# A nanobody against endoribonuclease YbeY

The target is endoribonuclease YbeY from Halieaceae.

Target sequence: MTARVTIDRNTHVPTPADGLIKAWTTETLAASSRGKVEYPEICIRITDKEEAAHFNKVYRSKTQATNVLSFPADLPPGTPSGLLGDLVICAQVVQQEAKLQNKSEEAHWAHMVIHGVLHLLGHDHQVPTDADAMEALEVELLERFSFPNPYELTESSEGAQP

Starting nanobody, numbered sequentially along the chain: EVQLVESGGGLVQPGGSLRLSCVGSGRTDSLLIQGWYRQAPGQEPEFLARIAWDGSTNYADSVKGRFTISRDLAKSTVYLQMDYLKPEDTAVYYCNALDYARERHAWGQGTQVTVSS

This is the structural model for those sequences.
């Protein structure tokens, strides 16, 4: 499976190399059976905290932490397309969350990218059973890249969250 | 709740120029990134250009140097200036935007551009 991943950066905070982000995206696409697109297309914008804060201030609805936003393309019915949608990821929030949760920045970035791509594929975590399935897939994908389970509770771990 | 309407399409000769407009109405202050795609019959939609909230732009390699995206915030309008048009540019052109409030894309109805040989 060959995916077109376009990455656009507007931040001075260090972020993972394009190759890493593309690998995480491609593996997530391959692991999910949702959609039948042979050549999926995803656009990723990496922003700073000012842009993320502006939109959160304007819209205070049920947006979780402002680390990653997913915008599915939602093309009209009957329009075959590989365009899945866009991710907008705030680099400063991802960096701060990694620090607060004692995670490596790379592990937390991988989790955010995988999480966002699963949302573009139609996975959802608003209902407990859907959340369990989505989190299980996230853990499986992270393990393929040798990252620990971010939801681990076996060591009485506190606060492992996306 | 956001509506996008394209205009400016039409018939143009190879080598000519055309300027598309995309007028937004409704809660246009919720639009994060705005851009243009095109779709020829029987083909996948193709990303062309986008302009982000901070004014930064991004272009597909196929149109870089020939197409220019710009905007007029006061008119809630995004433009696509297309120069050196080729028959291969014949397609329906769609503007779109990332609607932050709805966490989805908003799409226009499309405008036909035909580059006759």
């Amino acid at each position: 499976m060959t995916a077109r991943v376009t990455i656009d950066r507007n931040t001075h905070v260090p972020t993972p190399a394009d190759g890493l982000i593309k690998a995480w995206t491609t593996e997530t696409l391959a692991a999910s059976s949702r959609g039948k697109v042979e050549y999926p297309e995803i656009c990723i914008r990496i922003t700073d905290k000012e842009e993320a804060a502006h939109f959160n201030k304007v819209y205070r609805s049920k947006t979780q932490a402002t680390n990653v936003l997913s915008f599915p393309a939602d093309l009209p019915p009957g329009t075959p397309s590989g365009l899945l949608g866009d991710l907008v990821i705030c680099a400063q929030v991802v960096q701060q969350e990694a620090k607060l949760q004692n995670k490596s920045e790379e592990a937390h970035w991988a989790h955010m990218v995988i999480h966002g791509v699963l949302h573009l594929l139609g996975h959802d975590h608003q209902v407990p059973t859907d959340a369990d399935a989505m989190e299980a897939l996230e853990v499986e994908l992270l393990e393929r890249f040798s990252f620990p389970n971010p939801y681990e509770l076996t060591e009485s771990s506190e606060g492992a969250q996306p | 709740e956001v509506q996008l309407v394209e205009s400016g399409g039409g018939l143009v000769q190879p080598g000519g120029s055309l300027r598309l407009s995309c007028v937004g109405s409704g809660r246009t202050d919720s639009l994060l990134i705005q851009g243009w795609y095109r779709q020829a019959p029987g083909q996948e939609p193709e990303f062309l250009a986008r302009i982000a909230w901070d004014g930064s732009t991004n272009y597909a390699d196929s149109v870089k140097g020939r197409f220019t995206i710009s905007r007029d915030l006061a008119k809630s309008t995004v433009y696509l200036q297309m120069d050196y048009l080729k028959p291969e540019d014949t397609a329906v052109y769609y503007c779109n935007a990332l609607d932050y409030a709805r966490e989805r894309h908003a799409w226009g109805q499309g405008t036909q551009v035909t580059v006759s040989s």

Every structure and binding outcome here is a prediction, with no affinity measurement behind it.

## The CDR loops and the target's aromatic patch

What happens when the nanobody takes W53->Y, N58->K and Y100->F together?

Result: The mutant outperforms the start in silico and becomes the baseline. In CDR3, F100 gives up the tyrosine's hydrogen bond to target N56 and packs against target F55, L69 and F71, a hydrophobic patch that plausibly suits a ring without a hydroxyl. In CDR2, the smaller Y53 keeps contact with target H54 but leaves E51 and F55, while K58 reaches target T6, D8 and the backbone of I7. No single change can take the credit.

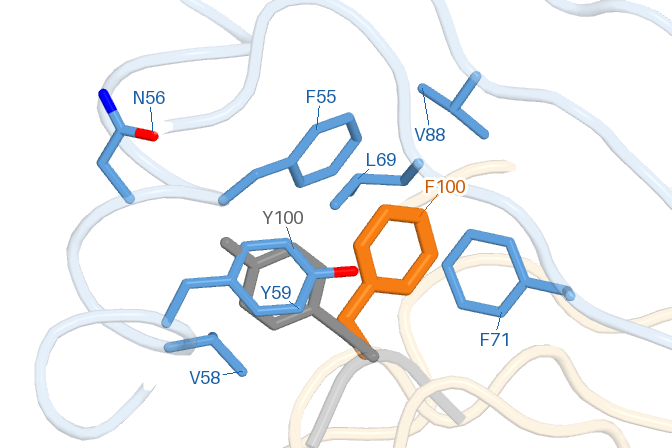
Y100->F, with the old side chain gray, the new one orange, and target residues including F55, L69 and F71 blue. These views use one predicted model apiece and draw its polar contacts as dashes; the description keeps to bonds found in a majority of the models.

What does a proline do in CDR1, with L32->P?

Result: Predicted binding is about the same, and the baseline stands. Leucine touches target H54, F55 and V58, whereas proline touches F55 and Y59, perhaps an even exchange along this helix.

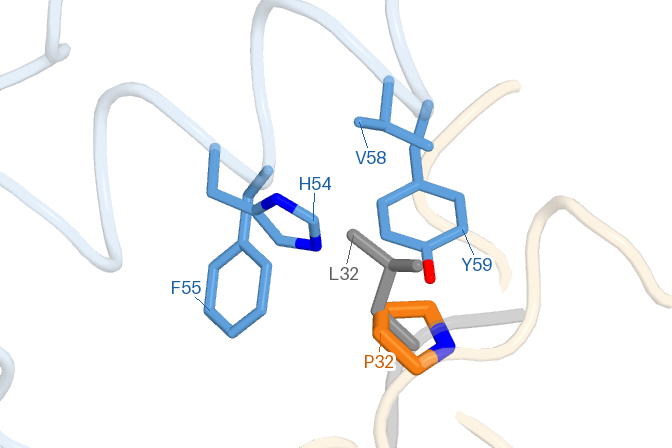
L32->P beside target H54, F55, V58 and Y59.

How do S30->Y, L98->I and F100->A fare?

Result: They are predicted to weaken binding and are dropped. I98 retains leucine's contacts with target F71 and D86, and Y30 settles against target V58. A100, however, only grazes target F71 and loses F55 and L69. The missing ring is the likeliest cause, though it is not tested alone.

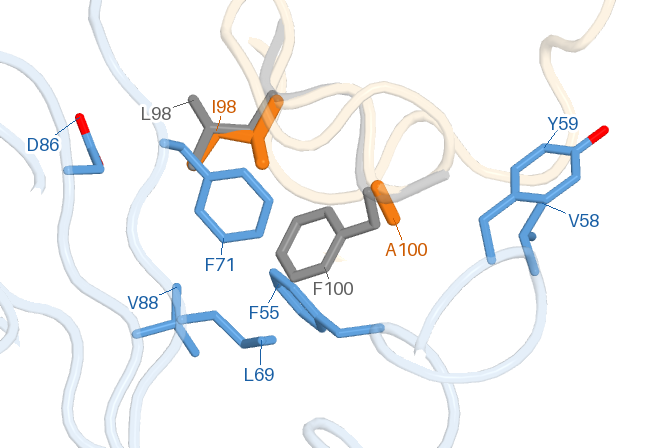
F100->A and L98->I near target F55, L69, F71 and D86.

Suppose two small residues grow, with S56->F and A101->R. What follows?

Result: This mutant underperforms the baseline in silico. Binder position 56 trades a hydrogen bond to target R45 for packing against D8, and nearby binder D54 loses its bonds to target N10 and R45. R101 makes only glancing contact, so the disturbed polar network in CDR2 seems the better explanation.

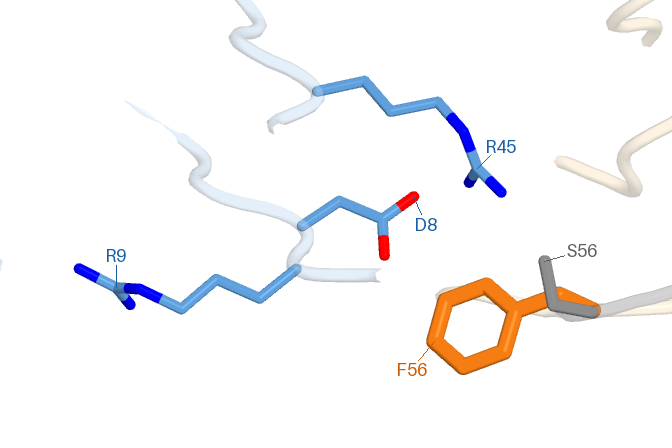
S56->F beside target D8, R9 and R45.

## CDR3 and the target segment from F71 to D74

Does the charge at binder position 104 matter, judging by R104->I?

Result: The change is computed to be neutral and is not kept. Arginine only brushes target F71 and P72, so there may be little to lose, and isoleucine's contact with target D74 brings no evident benefit.

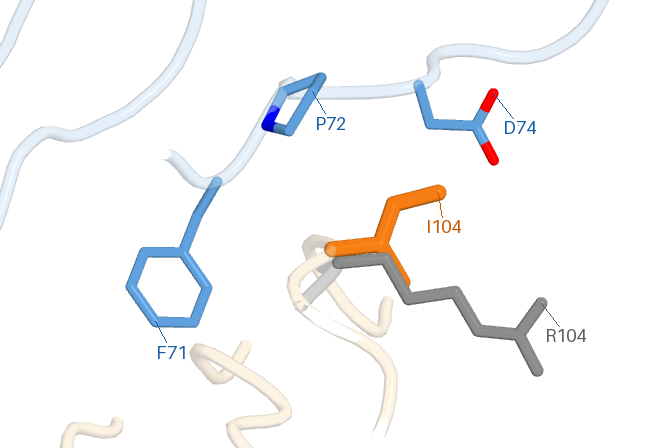
R104->I near target F71, P72 and D74.

What about the neighboring position, with H105->M?

Result: Predicted binding is stronger, and M105 joins the baseline. Histidine hydrogen-bonds to target D86 and the backbone of F71. Methionine gives up those bonds and lies against target A73, G85 and D86, with its backbone bonded to that of target P72. A flexible nonpolar chain apparently fits here better than a polar ring, whose hydrogen bonds must repay the cost of shedding water.

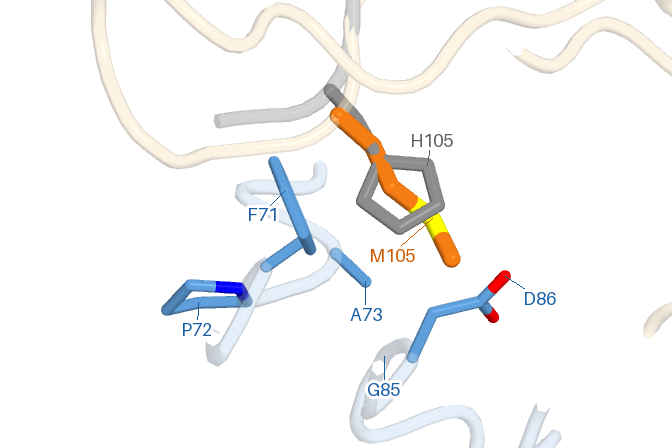
H105->M among target F71, P72, A73, G85 and D86.

## The target's strands around D86

How does the interface respond to I33->L, L98->W and D99->F?

Result: Predicted binding is far weaker, and the baseline stays. Beforehand, binder I33 touches target F55, L98 rests on target F71 and D86, and D99 skims target F71. The mutant cannot be placed reliably, so there are no new contacts to explain the loss. Crowding by tryptophan is one possibility.

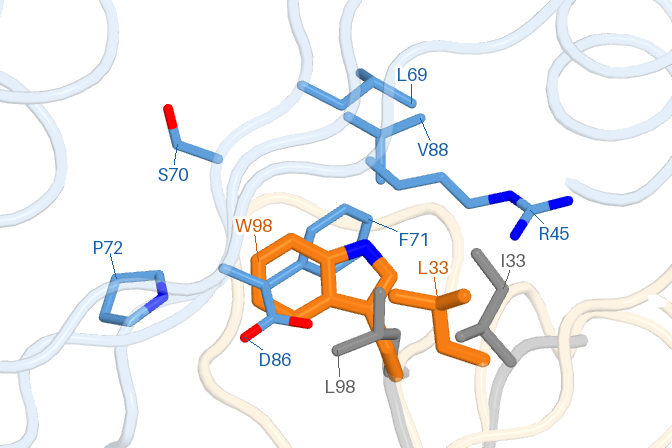
L98->W and I33->L, laid onto the earlier design's pose, near target R45, F71, D86 and V88.

What comes of pairing S56->G with L98->R?

Result: The pair is computed to be strongly unfavorable and is discarded. G56 loses serine's hydrogen bond to target R45. R98 keeps leucine's partners, adds target V88 and forms a salt bridge with target D86. Burying a charge beside hydrophobic residues may cost more than that bridge returns, although glycine could share the blame.

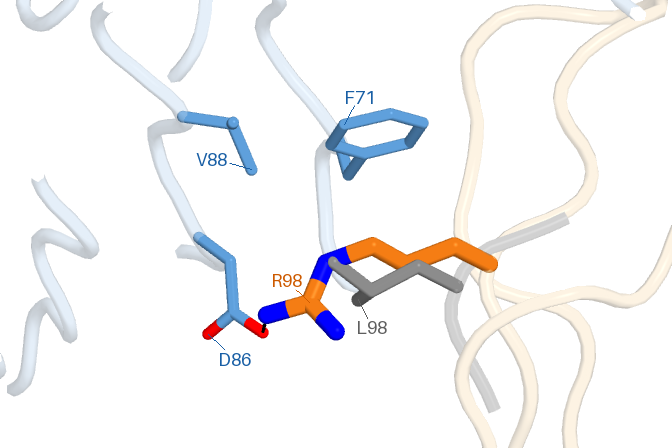
L98->R against target F71, D86 and V88.

## The loops along the target helix from E51 to Y59

Does R27->I, in CDR1, make a difference?

Result: The mutant matches the baseline in silico, so R27 stays. Arginine merely grazes target V58 and isoleucine finds no lasting partner, which suggests a peripheral position.

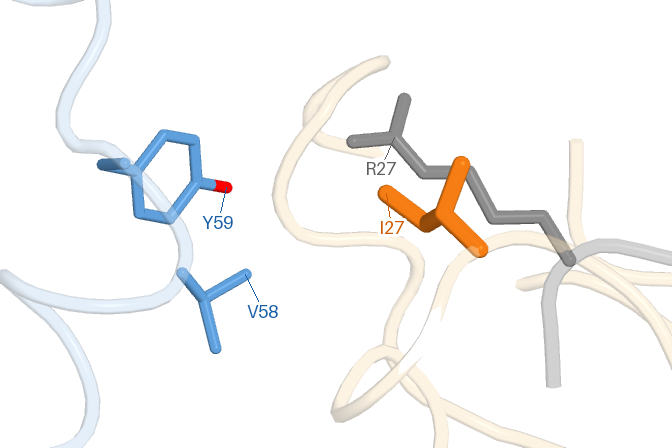
R27->I near target V58 and Y59.

Where do D54->Y and R102->K lead?

Result: They are predicted to weaken binding and are left behind. Binder D54 hydrogen-bonds to target N10 and forms a salt bridge with target R45. Tyrosine loses both and the nanobody shifts, which probably outweighs any relief from repulsion by target E51. Binder position 102 hardly engages the target with either side chain.

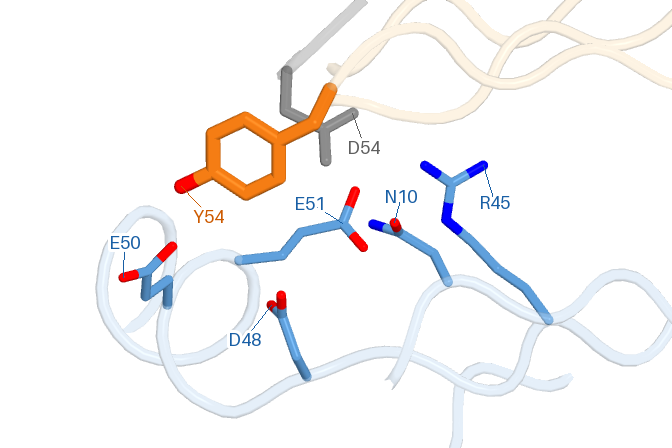
D54->Y beside target N10, R45 and E51.

What should we expect from A52->Q with D99->G?

Result: The mutant underperforms by a wide margin in silico and is set aside. In the baseline, A52 lightly touches target R45 and E51, and D99 lightly touches target F71. No dependable complex emerges for the mutant, leaving the cause open. Glutamine may lack room, or glycine may loosen CDR3.

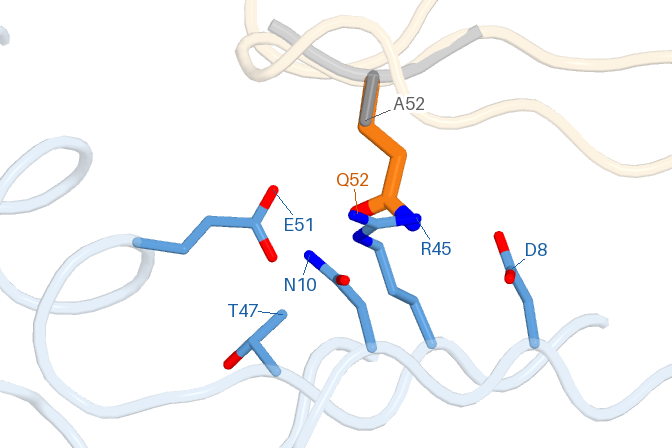
A52->Q, laid onto the earlier design's pose, near target N10, R45, T47 and E51.

How do L32->F, A101->P and R104->E play out?

Result: The combination is predicted to weaken binding greatly, and none of it is kept. In this baseline R104 forms a salt bridge with target D74, so glutamate turns attraction into likely repulsion. F32 exchanges target H54 and V58 for Y59 while keeping F55. P101, like alanine, only skims target Y59, but it may constrain the loop. Any of the three could contribute.

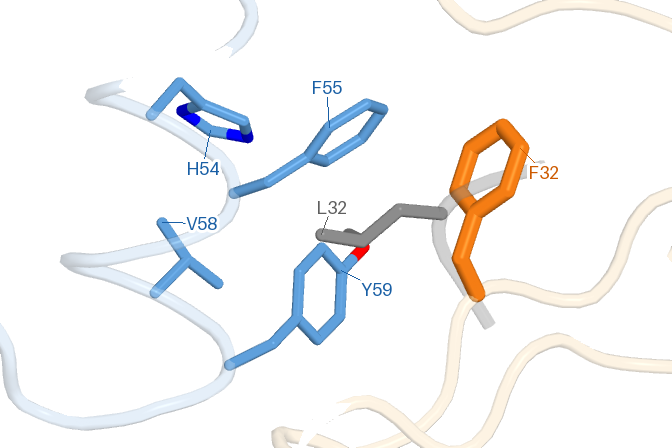
L32->F beside target H54, F55, V58 and Y59.

What is the effect of R27->K and S30->T?

Result: Predicted binding is essentially unchanged, as is the baseline. K27 loses arginine's faint contact with target V58. T30, unlike serine, leans on target Y59 and makes a backbone hydrogen bond to it, yet this added contact at the edge seems to count for little.

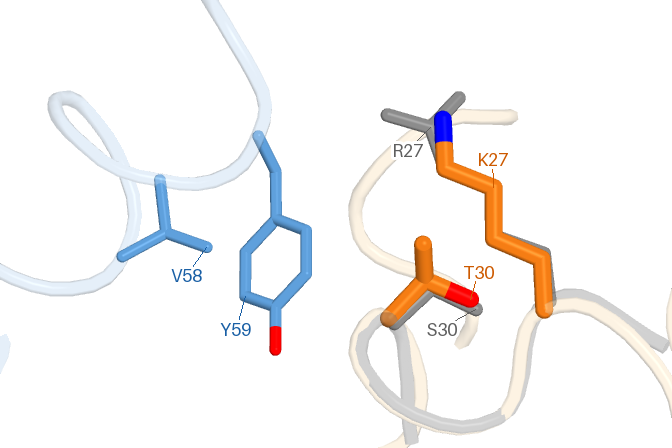
S30->T and R27->K near target V58 and Y59.

What if F100->Y restores the tyrosine, alongside D29->E and E103->A?

Result: The set is computed to be unfavorable and is not adopted. Y100 keeps the phenylalanine's contacts and adds target V58, A103 loses a salt bridge with target R60, and E29 loses a slight touch on target V58. The lost bridge or a hydroxyl in hydrophobic surroundings could be responsible, but this mutant cannot separate them.

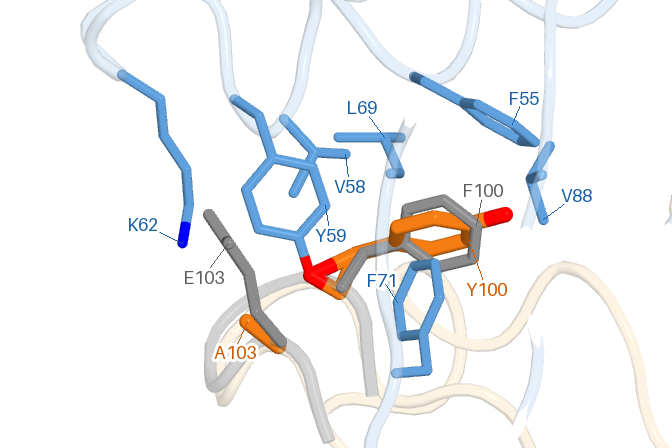
F100->Y and E103->A near target F55, Y59, L69 and F71.

And what does D29->G do alone?

Result: It performs on a par with the baseline in silico, and D29 remains. A marginal contact with target V58 gives way to a backbone hydrogen bond with target Y59. Packing lost elsewhere, at binder I33 and R104, may offset the gain.

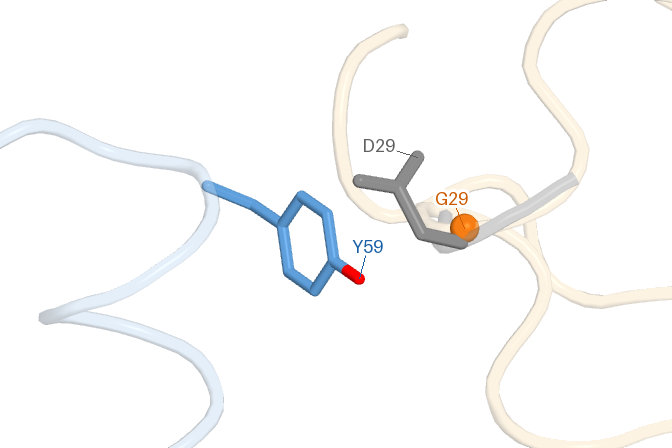
D29->G beside target Y59.

## The strand surface around target R45 and F71

What happens when one acid is added and another removed, with I33->D and E103->M?

Result: The pair is predicted to strengthen binding and makes the new baseline. Binder position 33 leaves target F55 for a salt bridge with target R45, despite the nearby negative charges of target E51 and D86. Position 103 trades its bridge to target R60 for packing against L69 and F71, extending coverage of the hydrophobic patch. Binder R50 also gains a bridge to target D8, while approaching the positive R45. Either change, or both, may supply the benefit.

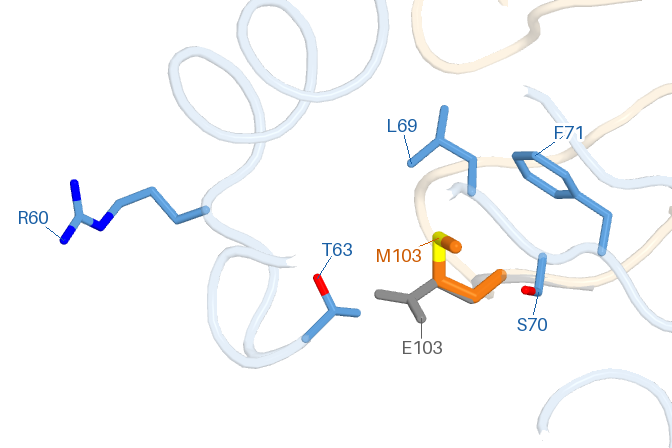
E103->M near target R60, L69 and F71.

What does shortening a CDR3 side chain do, with L98->A?

Result: Predicted binding is much weaker, so leucine stays. Alanine still touches target F71 but no longer reaches D86, and binder M105 loses contact with target G85. Since this change stands alone, the loss traces to position 98, where alanine probably leaves a gap.

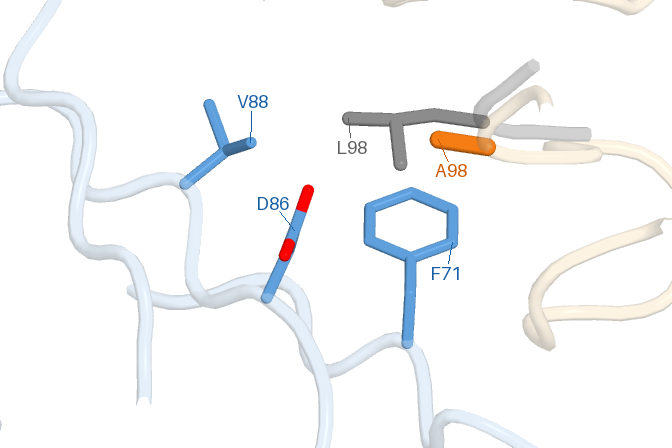
L98->A against target F71, D86 and V88.

## The whole interface

The best design carries I33->D, W53->Y, N58->K, Y100->F, E103->M and H105->M, and it far outperforms the start in silico.

Final sequence: EVQLVESGGGLVQPGGSLRLSCVGSGRTDSLLDQGWYRQAPGQEPEFLARIAYDGSTKYADSVKGRFTISRDLAKSTVYLQMDYLKPEDTAVYYCNALDFARMRMAWGQGTQVTVSS

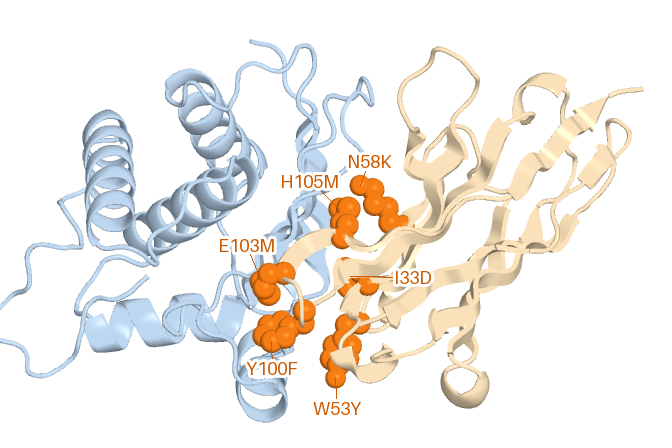
The final complex, with the target pale blue, the binder pale orange and the side chains that differ from the start as orange spheres.

What, then, does this target want from a binder? The predictions favor a hydrophobic CDR3 of well-fitted side chains. The clearest cases, each isolated by a single change, are leucine at 98, against target F71 and D86, and methionine at 105, against target A73, G85 and D86. Binder F100 and M103 together cover target F55, L69 and F71, though their support comes from combined changes. Framework residues Y37 and W107 pack against target L83 but are never varied.

Beside this core, the predictions favor polar partners for the target's charged strand residues: aspartates at binder 33 and 54 facing target R45, and R50 and K58 near target D8. They also lean toward keeping the binder's small A52 and S56, along with D99. Binder positions 27 and 29 appear tolerant, and extra contacts with target Y59 bring no clear computed gain.

The predictions argue most firmly against shrinking binder L98 to alanine. With less certainty, because other changes come along, they disfavor tryptophan or arginine there, removing the ring at 100, aromatic residues at 54 or 56, and an acid at 104 facing target D74.